# Reshaping a Minibinder Against an Ottowia SMI1/KNR4 Protein

Our target was an SMI1/KNR4 family protein from Ottowia, or possibly one domain of it: MNNSIIGMDFFKTETLPEYFSFPPDFVNFISLKKPPNLFPWWLMCHYPGTSDAWLKLLRRSYPARQLIPFAKYDYTDDIACFDASLPSKNPSVYYIHMFATPGWENRGNVIDFNAWLQAALEDARRDKEDVQ

Our starting point was this 68-residue minibinder: MKKKYKKIDAEELKKEFEKFREKHGKDLSPKNFKKFRDLIYKKYPDIKRHKDFDILEATILLLWEESQ

Modelled complex:
Amino acid sequence: MNNSIIGMDFFKTETLPEYFSFPPDFVNFISLKKPPNLFPWWLMCHYPGTSDAWLKLLRRSYPARQLIPFAKYDYTDDIACFDASLPSKNPSVYYIHMFATPGWENRGNVIDFNAWLQAALEDARRDKEDVQ
Amino acid sequence: MKKKYKKIDAEELKKEFEKFREKHGKDLSPKNFKKFRDLIYKKYPDIKRHKDFDILEATILLLWEESQ
Repeated sequence: MNNSIIGMDFFKTETLPEYFSFPPDFVNFISLKKPPNLFPWWLMCHYPGTSDAWLKLLRRSYPARQLIPFAKYDYTDDIACFDASLPSKNPSVYYIHMFATPGWENRGNVIDFNAWLQAALEDARRDKEDVQ
Repeated sequence: MKKKYKKIDAEELKKEFEKFREKHGKDLSPKNFKKFRDLIYKKYPDIKRHKDFDILEATILLLWEESQ
């Protein structure tokens, strides 16, 4: 539906795998007129050039992985990435701790974007409670 | 209730970036990016509590990328 808009707008210098497409639920979420605030998570696509730059850093750090980054946790060096190691309409989401020694960066995964989104909304809710 | 904090502007960030490059080289490495970013956060410690922290992180990353 909007692969050209998302891919073309976010990744100008890095080439995505030809089989990769963003999950429909991610496309739907970023298309919302007033999306929920995910802080401390933030979406890389909200800041032009950022998706491309994180992908460059990811590829330099962990060249054996096929991951497409889409979100950053503001309090840590964790990013959320779609698994692009295999074709999928609904890839799993990996939590990558950037700057970890290669082999130690994987901090878990969830089944898909919606699972990530529910976890991110819960993180946001808990963060508000801690601030009071 | 929000406390005012020291705000870095674009010119100050560029000055800090150029100082860092003189000491650590022009290489775009993940290690050097992390070192520069962490230096900025240490120098401006209140910035991590500001709602515009994501904008600063994105700006630092893009400044680093554009200068390679």

Let's begin with the site. The target offered aromatic and aliphatic side chains: W42 on a strand, A53, W54 and L57 in a helix, and Y47 and F99 on loops. Alongside them lay the acidic D74 and D77 and the basic K56, K72 and R60.

The binder's second helix brought P30, F33 and K34 to the region of target L57 and F99, while its third helix ran past target W42, Y47 and A53. Nobody made or tested these binders, so every structure and every effect on binding is a prediction. In each round, a script applied one or more swaps to the best design so far, which I'll call the current lead.

## Round 1: F53->R and D54->P

The variant with F53->R and D54->P, both in helix 3, was built from the starting design, and it was the stronger predicted binder. Binder F53 had lacked a stable partner, whereas the arginine formed a salt bridge with target D74, despite lying near the target's positive K72. The proline gave up the aspartate's hydrogen bond to target Y47 but rested against both that ring and target W42.

The binder also shifted on the target, and this round could not divide the credit. Both swaps were carried forward.

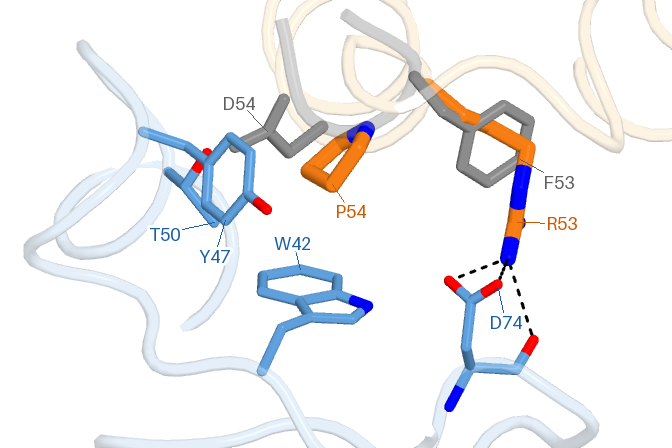
F53->R and D54->P, with the old binder laid onto the new pose, old side chains in gray, new ones in orange, and target W42, Y47, T50 and D74 in blue. Each close-up shows one of several predicted models, with close polar atoms joined by dashes; the discussion ignores those that don't recur across predictions.

## Round 2: R53->D

R53->D, in helix 3, probably made a worse binder, by the prediction. The salt bridge to target D74 disappeared, and the aspartate found no lasting contact. An acid facing another acid was presumably a poor match, and the current lead kept its arginine.

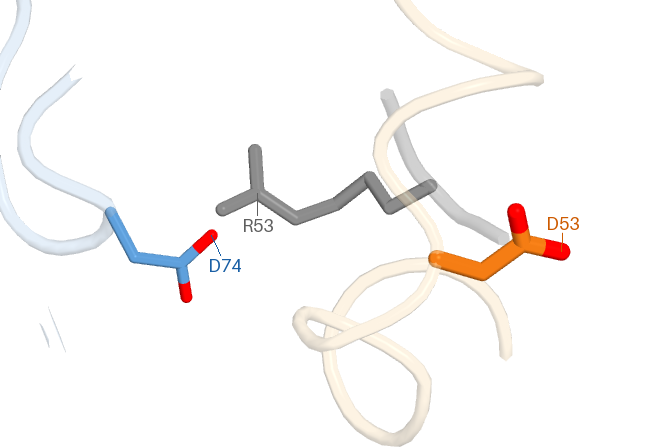
R53->D beside target D74.

## Round 3: E57->R and L61->F

With E57->R and L61->F in helix 3, predicted affinity showed no real departure from the current lead. Binder E57 had sat near the like charge of target D77. The arginine made a salt bridge there and hydrogen-bonded to the target backbone at D74 and T76. The phenylalanine kept the leucine's contacts with target A53 and L57 and added W54.

But the binder moved, and its P30 left target L57, R60 and S61. Gains and losses may have cancelled, and neither swap was kept.

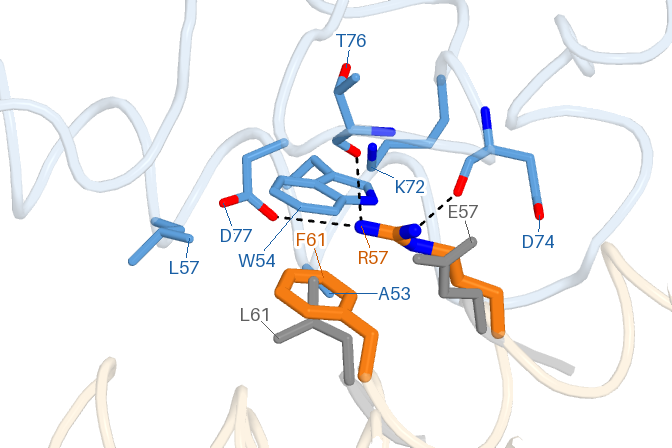
E57->R and L61->F among target A53, W54, L57, D74, T76 and D77, with the old binder laid onto the new pose.

## Round 4: I55->K

Built from the current lead, the I55->K variant was predicted to be by far the stronger binder. In helix 3, the isoleucine had leaned on target Y47 and P48, and the lysine retained only Y47. The binder settled differently, bringing its loop residue R49 onto target Y75, and its R53 against target D74 and away from K72.

Lysine can lay its carbon chain on a ring while its charged tip stays in water. That may have suited this spot, though the benefit could also have come from the repositioning. This design became the current lead.

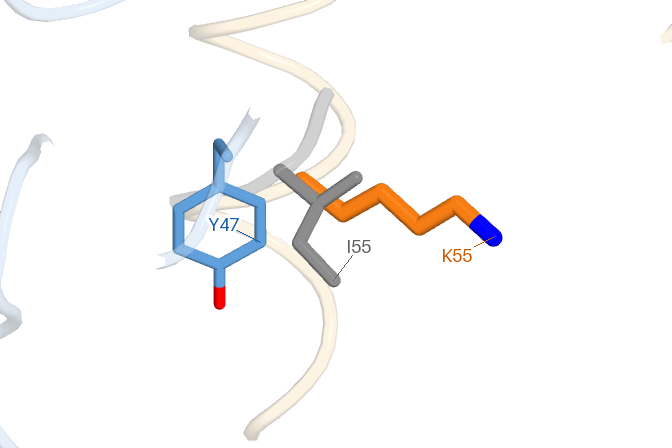
I55->K beside target Y47, with the old binder laid onto the new pose.

## Round 5: F33->I

The computed verdict on F33->I, in helix 2, was probably a worse binder. The phenylalanine had lain against target L57 and F99, and the isoleucine held neither reliably. Being hydrophobic apparently was not enough without the ring's reach, so F33 stayed.

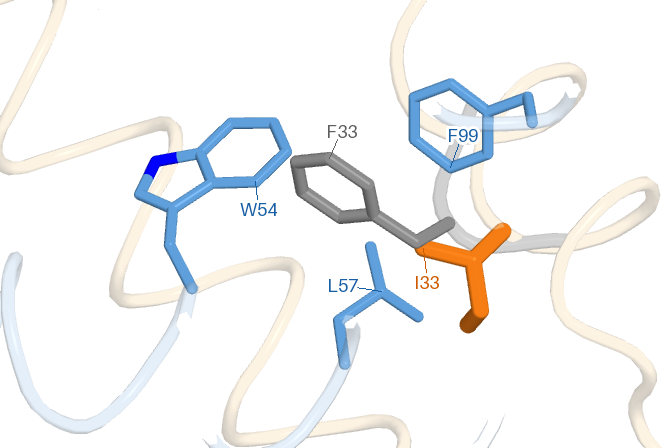
F33->I near target W54, L57 and F99.

## Round 6: F33->E

For F33->E, predicted affinity declined steeply from the current lead. The binder could not be placed on the target with any certainty, so I have no new contacts to describe. A plausible reading is that glutamate both removed the ring's packing against target L57 and F99 and brought a charge to an oily patch. The swap was dropped.

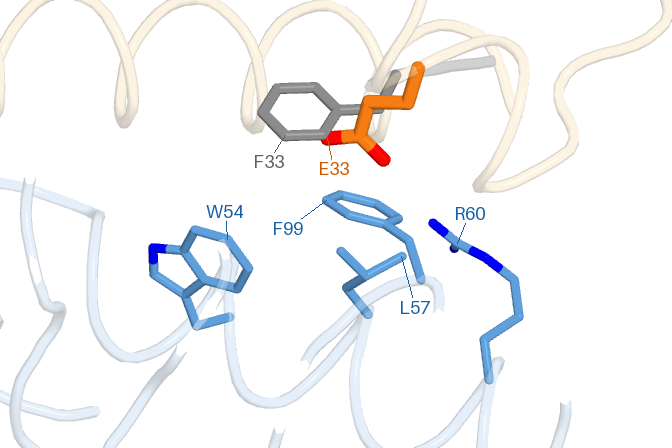
F33->E near target W54, L57, R60 and F99.

## Round 7: K34->Y and R53->V

The variant combining K34->Y in helix 2 with R53->V in helix 3 was modelled as much the weaker binder. In the current lead, K34 had touched target F99 and R53 had gripped target D74. The variant yielded no trustworthy bound arrangement, and this round alone could not say which swap was responsible. Both were discarded.

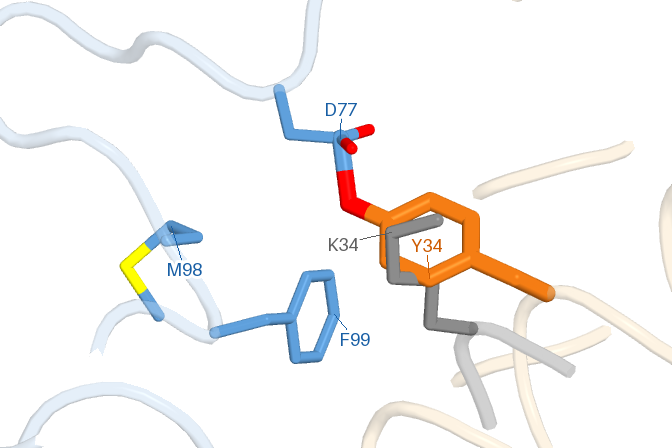
K34->Y near target D77, M98 and F99.

## Round 8: K31->Y

K31->Y, in helix 2, came out of the calculation as probably a worse binder. The lysine had only grazed target F99 and T101, and the tyrosine made no persistent contact. The contacts did not explain this result, and K31 remained.

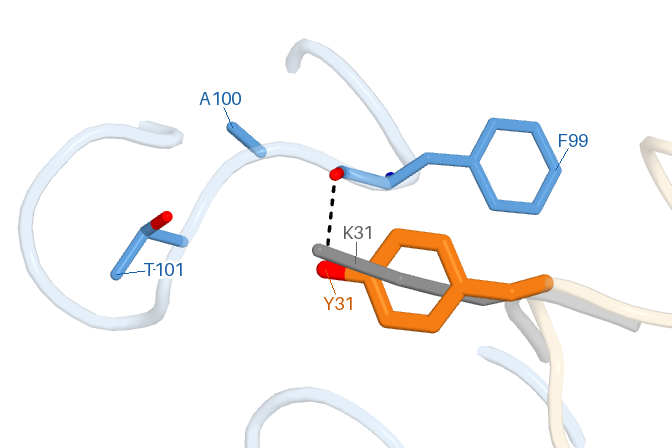
K31->Y near target F99, A100 and T101.

## Round 9: R53->Q

With R53->Q, expected affinity fell far below that of the current lead. Notice how little else changed at this position: like the arginine, the glutamine lay against target D74 and hydrogen-bonded to its backbone. What it lacked was the salt bridge, which suggests that the positive charge mattered. The arginine was retained.

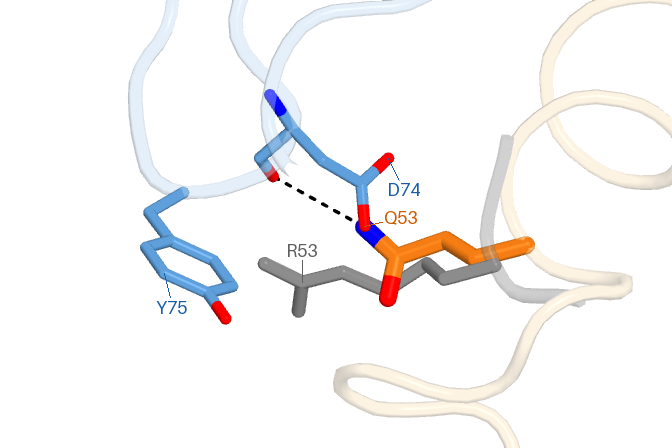
R53->Q beside target D74 and Y75.

## Round 10: P30->R and K55->R

Adding P30->R in helix 2 and K55->R in helix 3 to the current lead gave a far weaker predicted binder. Binder R30 kept the proline's contact with target F99 and gained a salt bridge to D77, but lost target L57. Binder R55 met target Y47, as the lysine had.

The binder also moved, taking its F33 off target L57 and its K34 off target F99. The new salt bridge seemingly could not repay that lost packing, although neither swap was tried alone. Neither went forward.

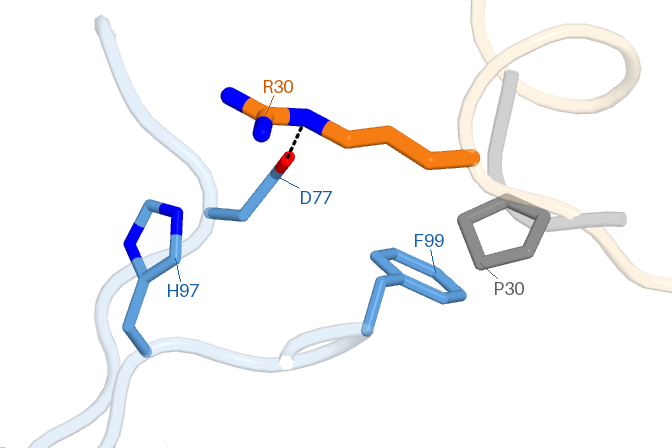
P30->R near target D77, H97 and F99, with the old binder laid onto the new pose.

## Round 11: R53->N and E57->V

R53->N with E57->V, both in helix 3, was predicted to make a much worse binder. The asparagine still hydrogen-bonded to target D74 but had no charge to pair with it. The valine touched target W42, giving up the salt bridge that glutamate made with target K72 in the current lead. Either missing charge pair could have contributed, and the variant was set aside.

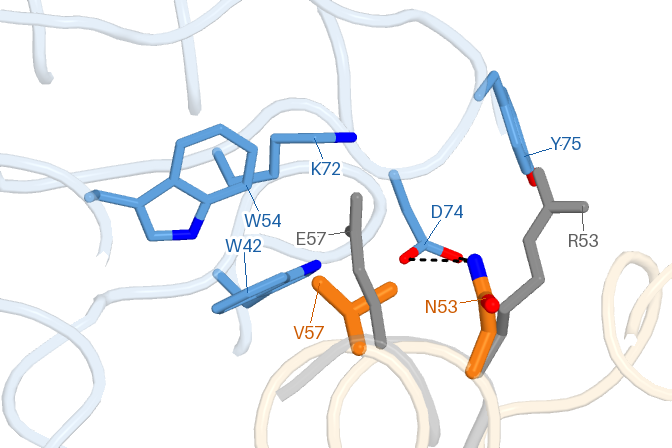
R53->N and E57->V among target W42, W54, K72, D74 and Y75.

## Round 12: R53->L and E65->W

For R53->L and E65->W, again in helix 3, computed affinity dropped sharply from the current lead. The leucine touched target D74 without the arginine's polar bonds. The tryptophan spread over target A53, K56 and L57 and hydrogen-bonded to the A53 backbone, but the glutamate's salt bridge to target R60 was gone. The added packing apparently did not compensate, though the tryptophan's own effect remained unknown. Both swaps were rejected.

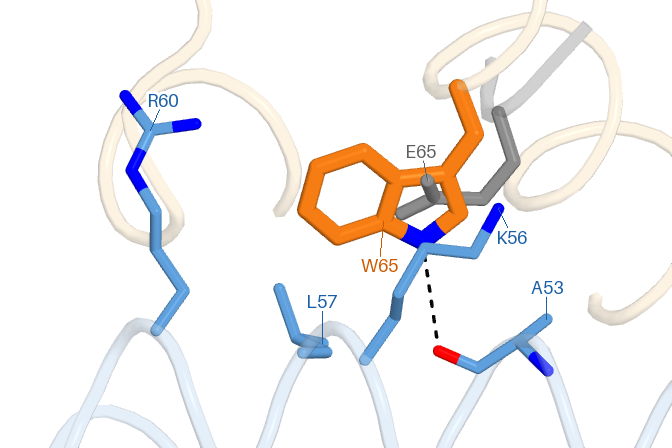
E65->W near target A53, K56, L57 and R60.

## Round 13: R53->V

The variant with R53->V alone was predicted to be far weaker than the current lead. The short, uncharged valine scarcely reached target D74, and both the salt bridge and the backbone hydrogen bond vanished. This swap was thus enough for a large loss, so round 7 could not be pinned on K34->Y. R53 stayed.

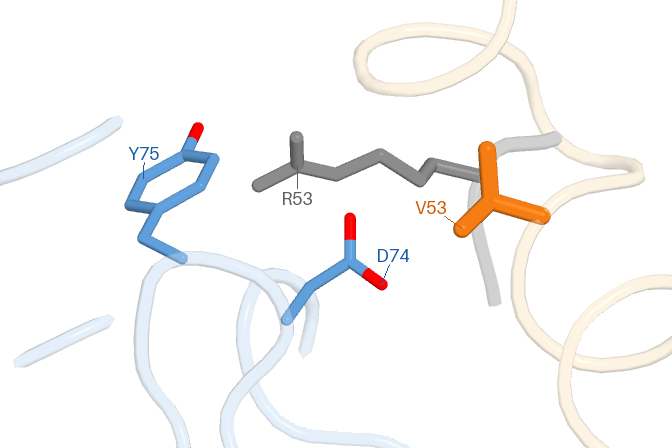
R53->V beside target D74 and Y75.

## Round 14: Q68->K

Q68->K, at the binder's C-terminus, was probably a neutral change for predicted binding. The glutamine had merely brushed target R60, and the lysine had no consistent partner. This loop position seemed to contribute little, and the current lead was left as it was.

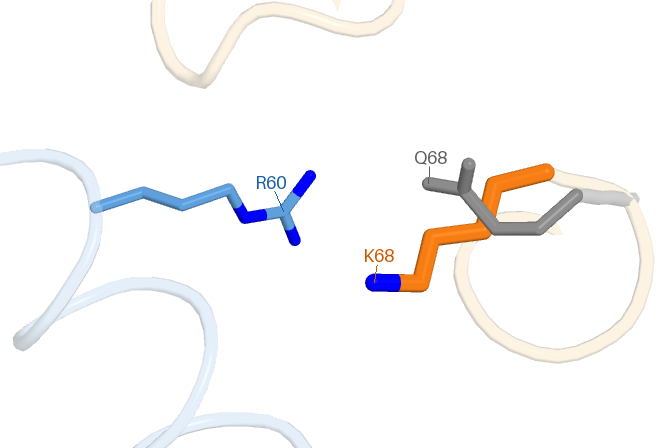
Q68->K near target R60.

## Round 15: P54->G

With P54->G, in helix 3, modelled affinity showed a large decline from the current lead. The proline had nestled among target F39, W42, Y47 and D74, while glycine managed only a glancing contact with W42. Removing the ring probably left this aromatic cluster uncovered, and glycine may also have loosened the backbone. The proline was kept.

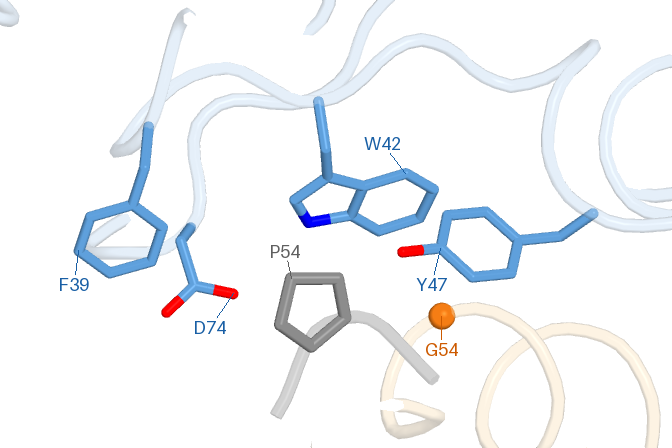
P54->G among target F39, W42, Y47 and D74.

## Round 16: R37->Y

The R37->Y variant, altered in helix 2, was by a wide margin the weaker predicted binder. The arginine had formed a salt bridge with target D77, whereas the tyrosine only skimmed target W54, D77 and F99. That charge pair appeared to outweigh any repulsion from nearby target K72, and R37 remained.

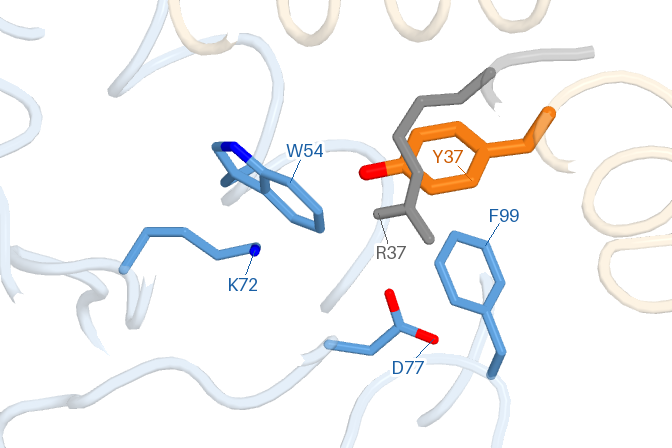
R37->Y near target W54, K72, D77 and F99.

## Round 17: L61->I

L61->I, in helix 3, probably made a better binder, according to the prediction. Both side chains sat against target A53, W54 and L57. Elsewhere, binder P30 picked up target S61, and binder E57 picked up target W54. Isoleucine branches closer to the backbone and may have fitted more snugly, though its unchanged partners left the reason uncertain. The swap was carried forward.

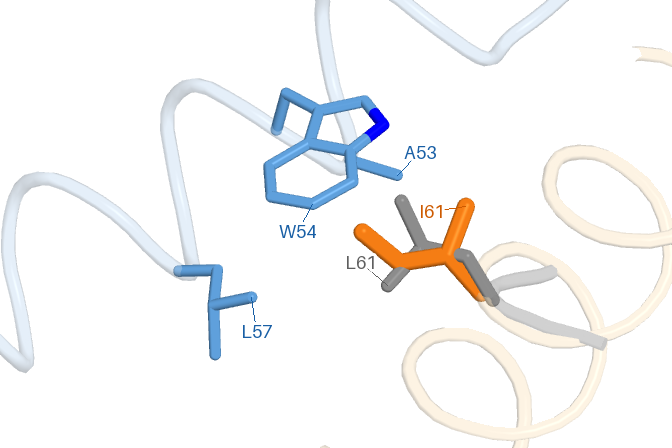
L61->I against target A53, W54 and L57.

## F53->R, D54->P, I55->K and L61->I together

The best design overall carried these four swaps and was predicted to bind far better than the starting one.

Here is its sequence: MKKKYKKIDAEELKKEFEKFREKHGKDLSPKNFKKFRDLIYKKYPDIKRHKDRPKLEATIILLWEESQ

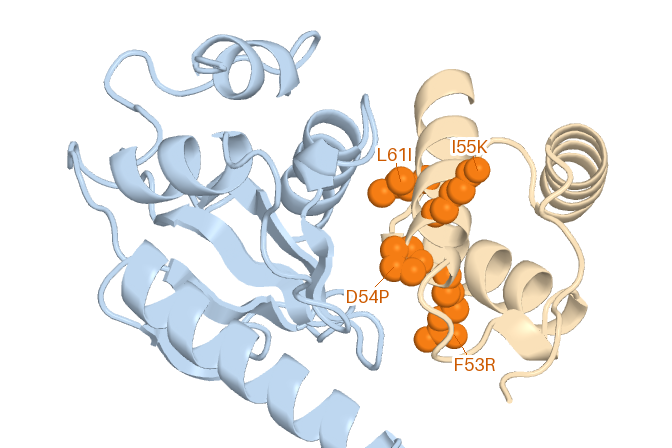
The whole final complex, with the target in pale blue, the binder in pale orange, and side chains that differ from the start as orange spheres.

So what did this target want from a binder? First, the predictions favored long, positive side chains facing its acidic loop, with binder R53 on target D74 and binder R37 on target D77. Every design that replaced either arginine fared worse.

Second, they favored nonpolar side chains of particular shapes: phenylalanine at binder position 33 against target L57 and F99, proline at 54 among target F39, W42 and Y47, and isoleucine over leucine at 61. At binder position 55, beside target Y47, they strongly preferred lysine to isoleucine. Binder P30, K34, E57 and E65 also lined the interface, but they were changed only in pairs of swaps, so their individual needs stayed open.

Finally, the predictions argued against neutral or acidic residues at binder position 53, tyrosine at 31 or 37, a smaller or charged side chain at 33, and glycine at 54. They favored keeping the arginine salt bridges and the close packing intact over trading them for new contacts elsewhere.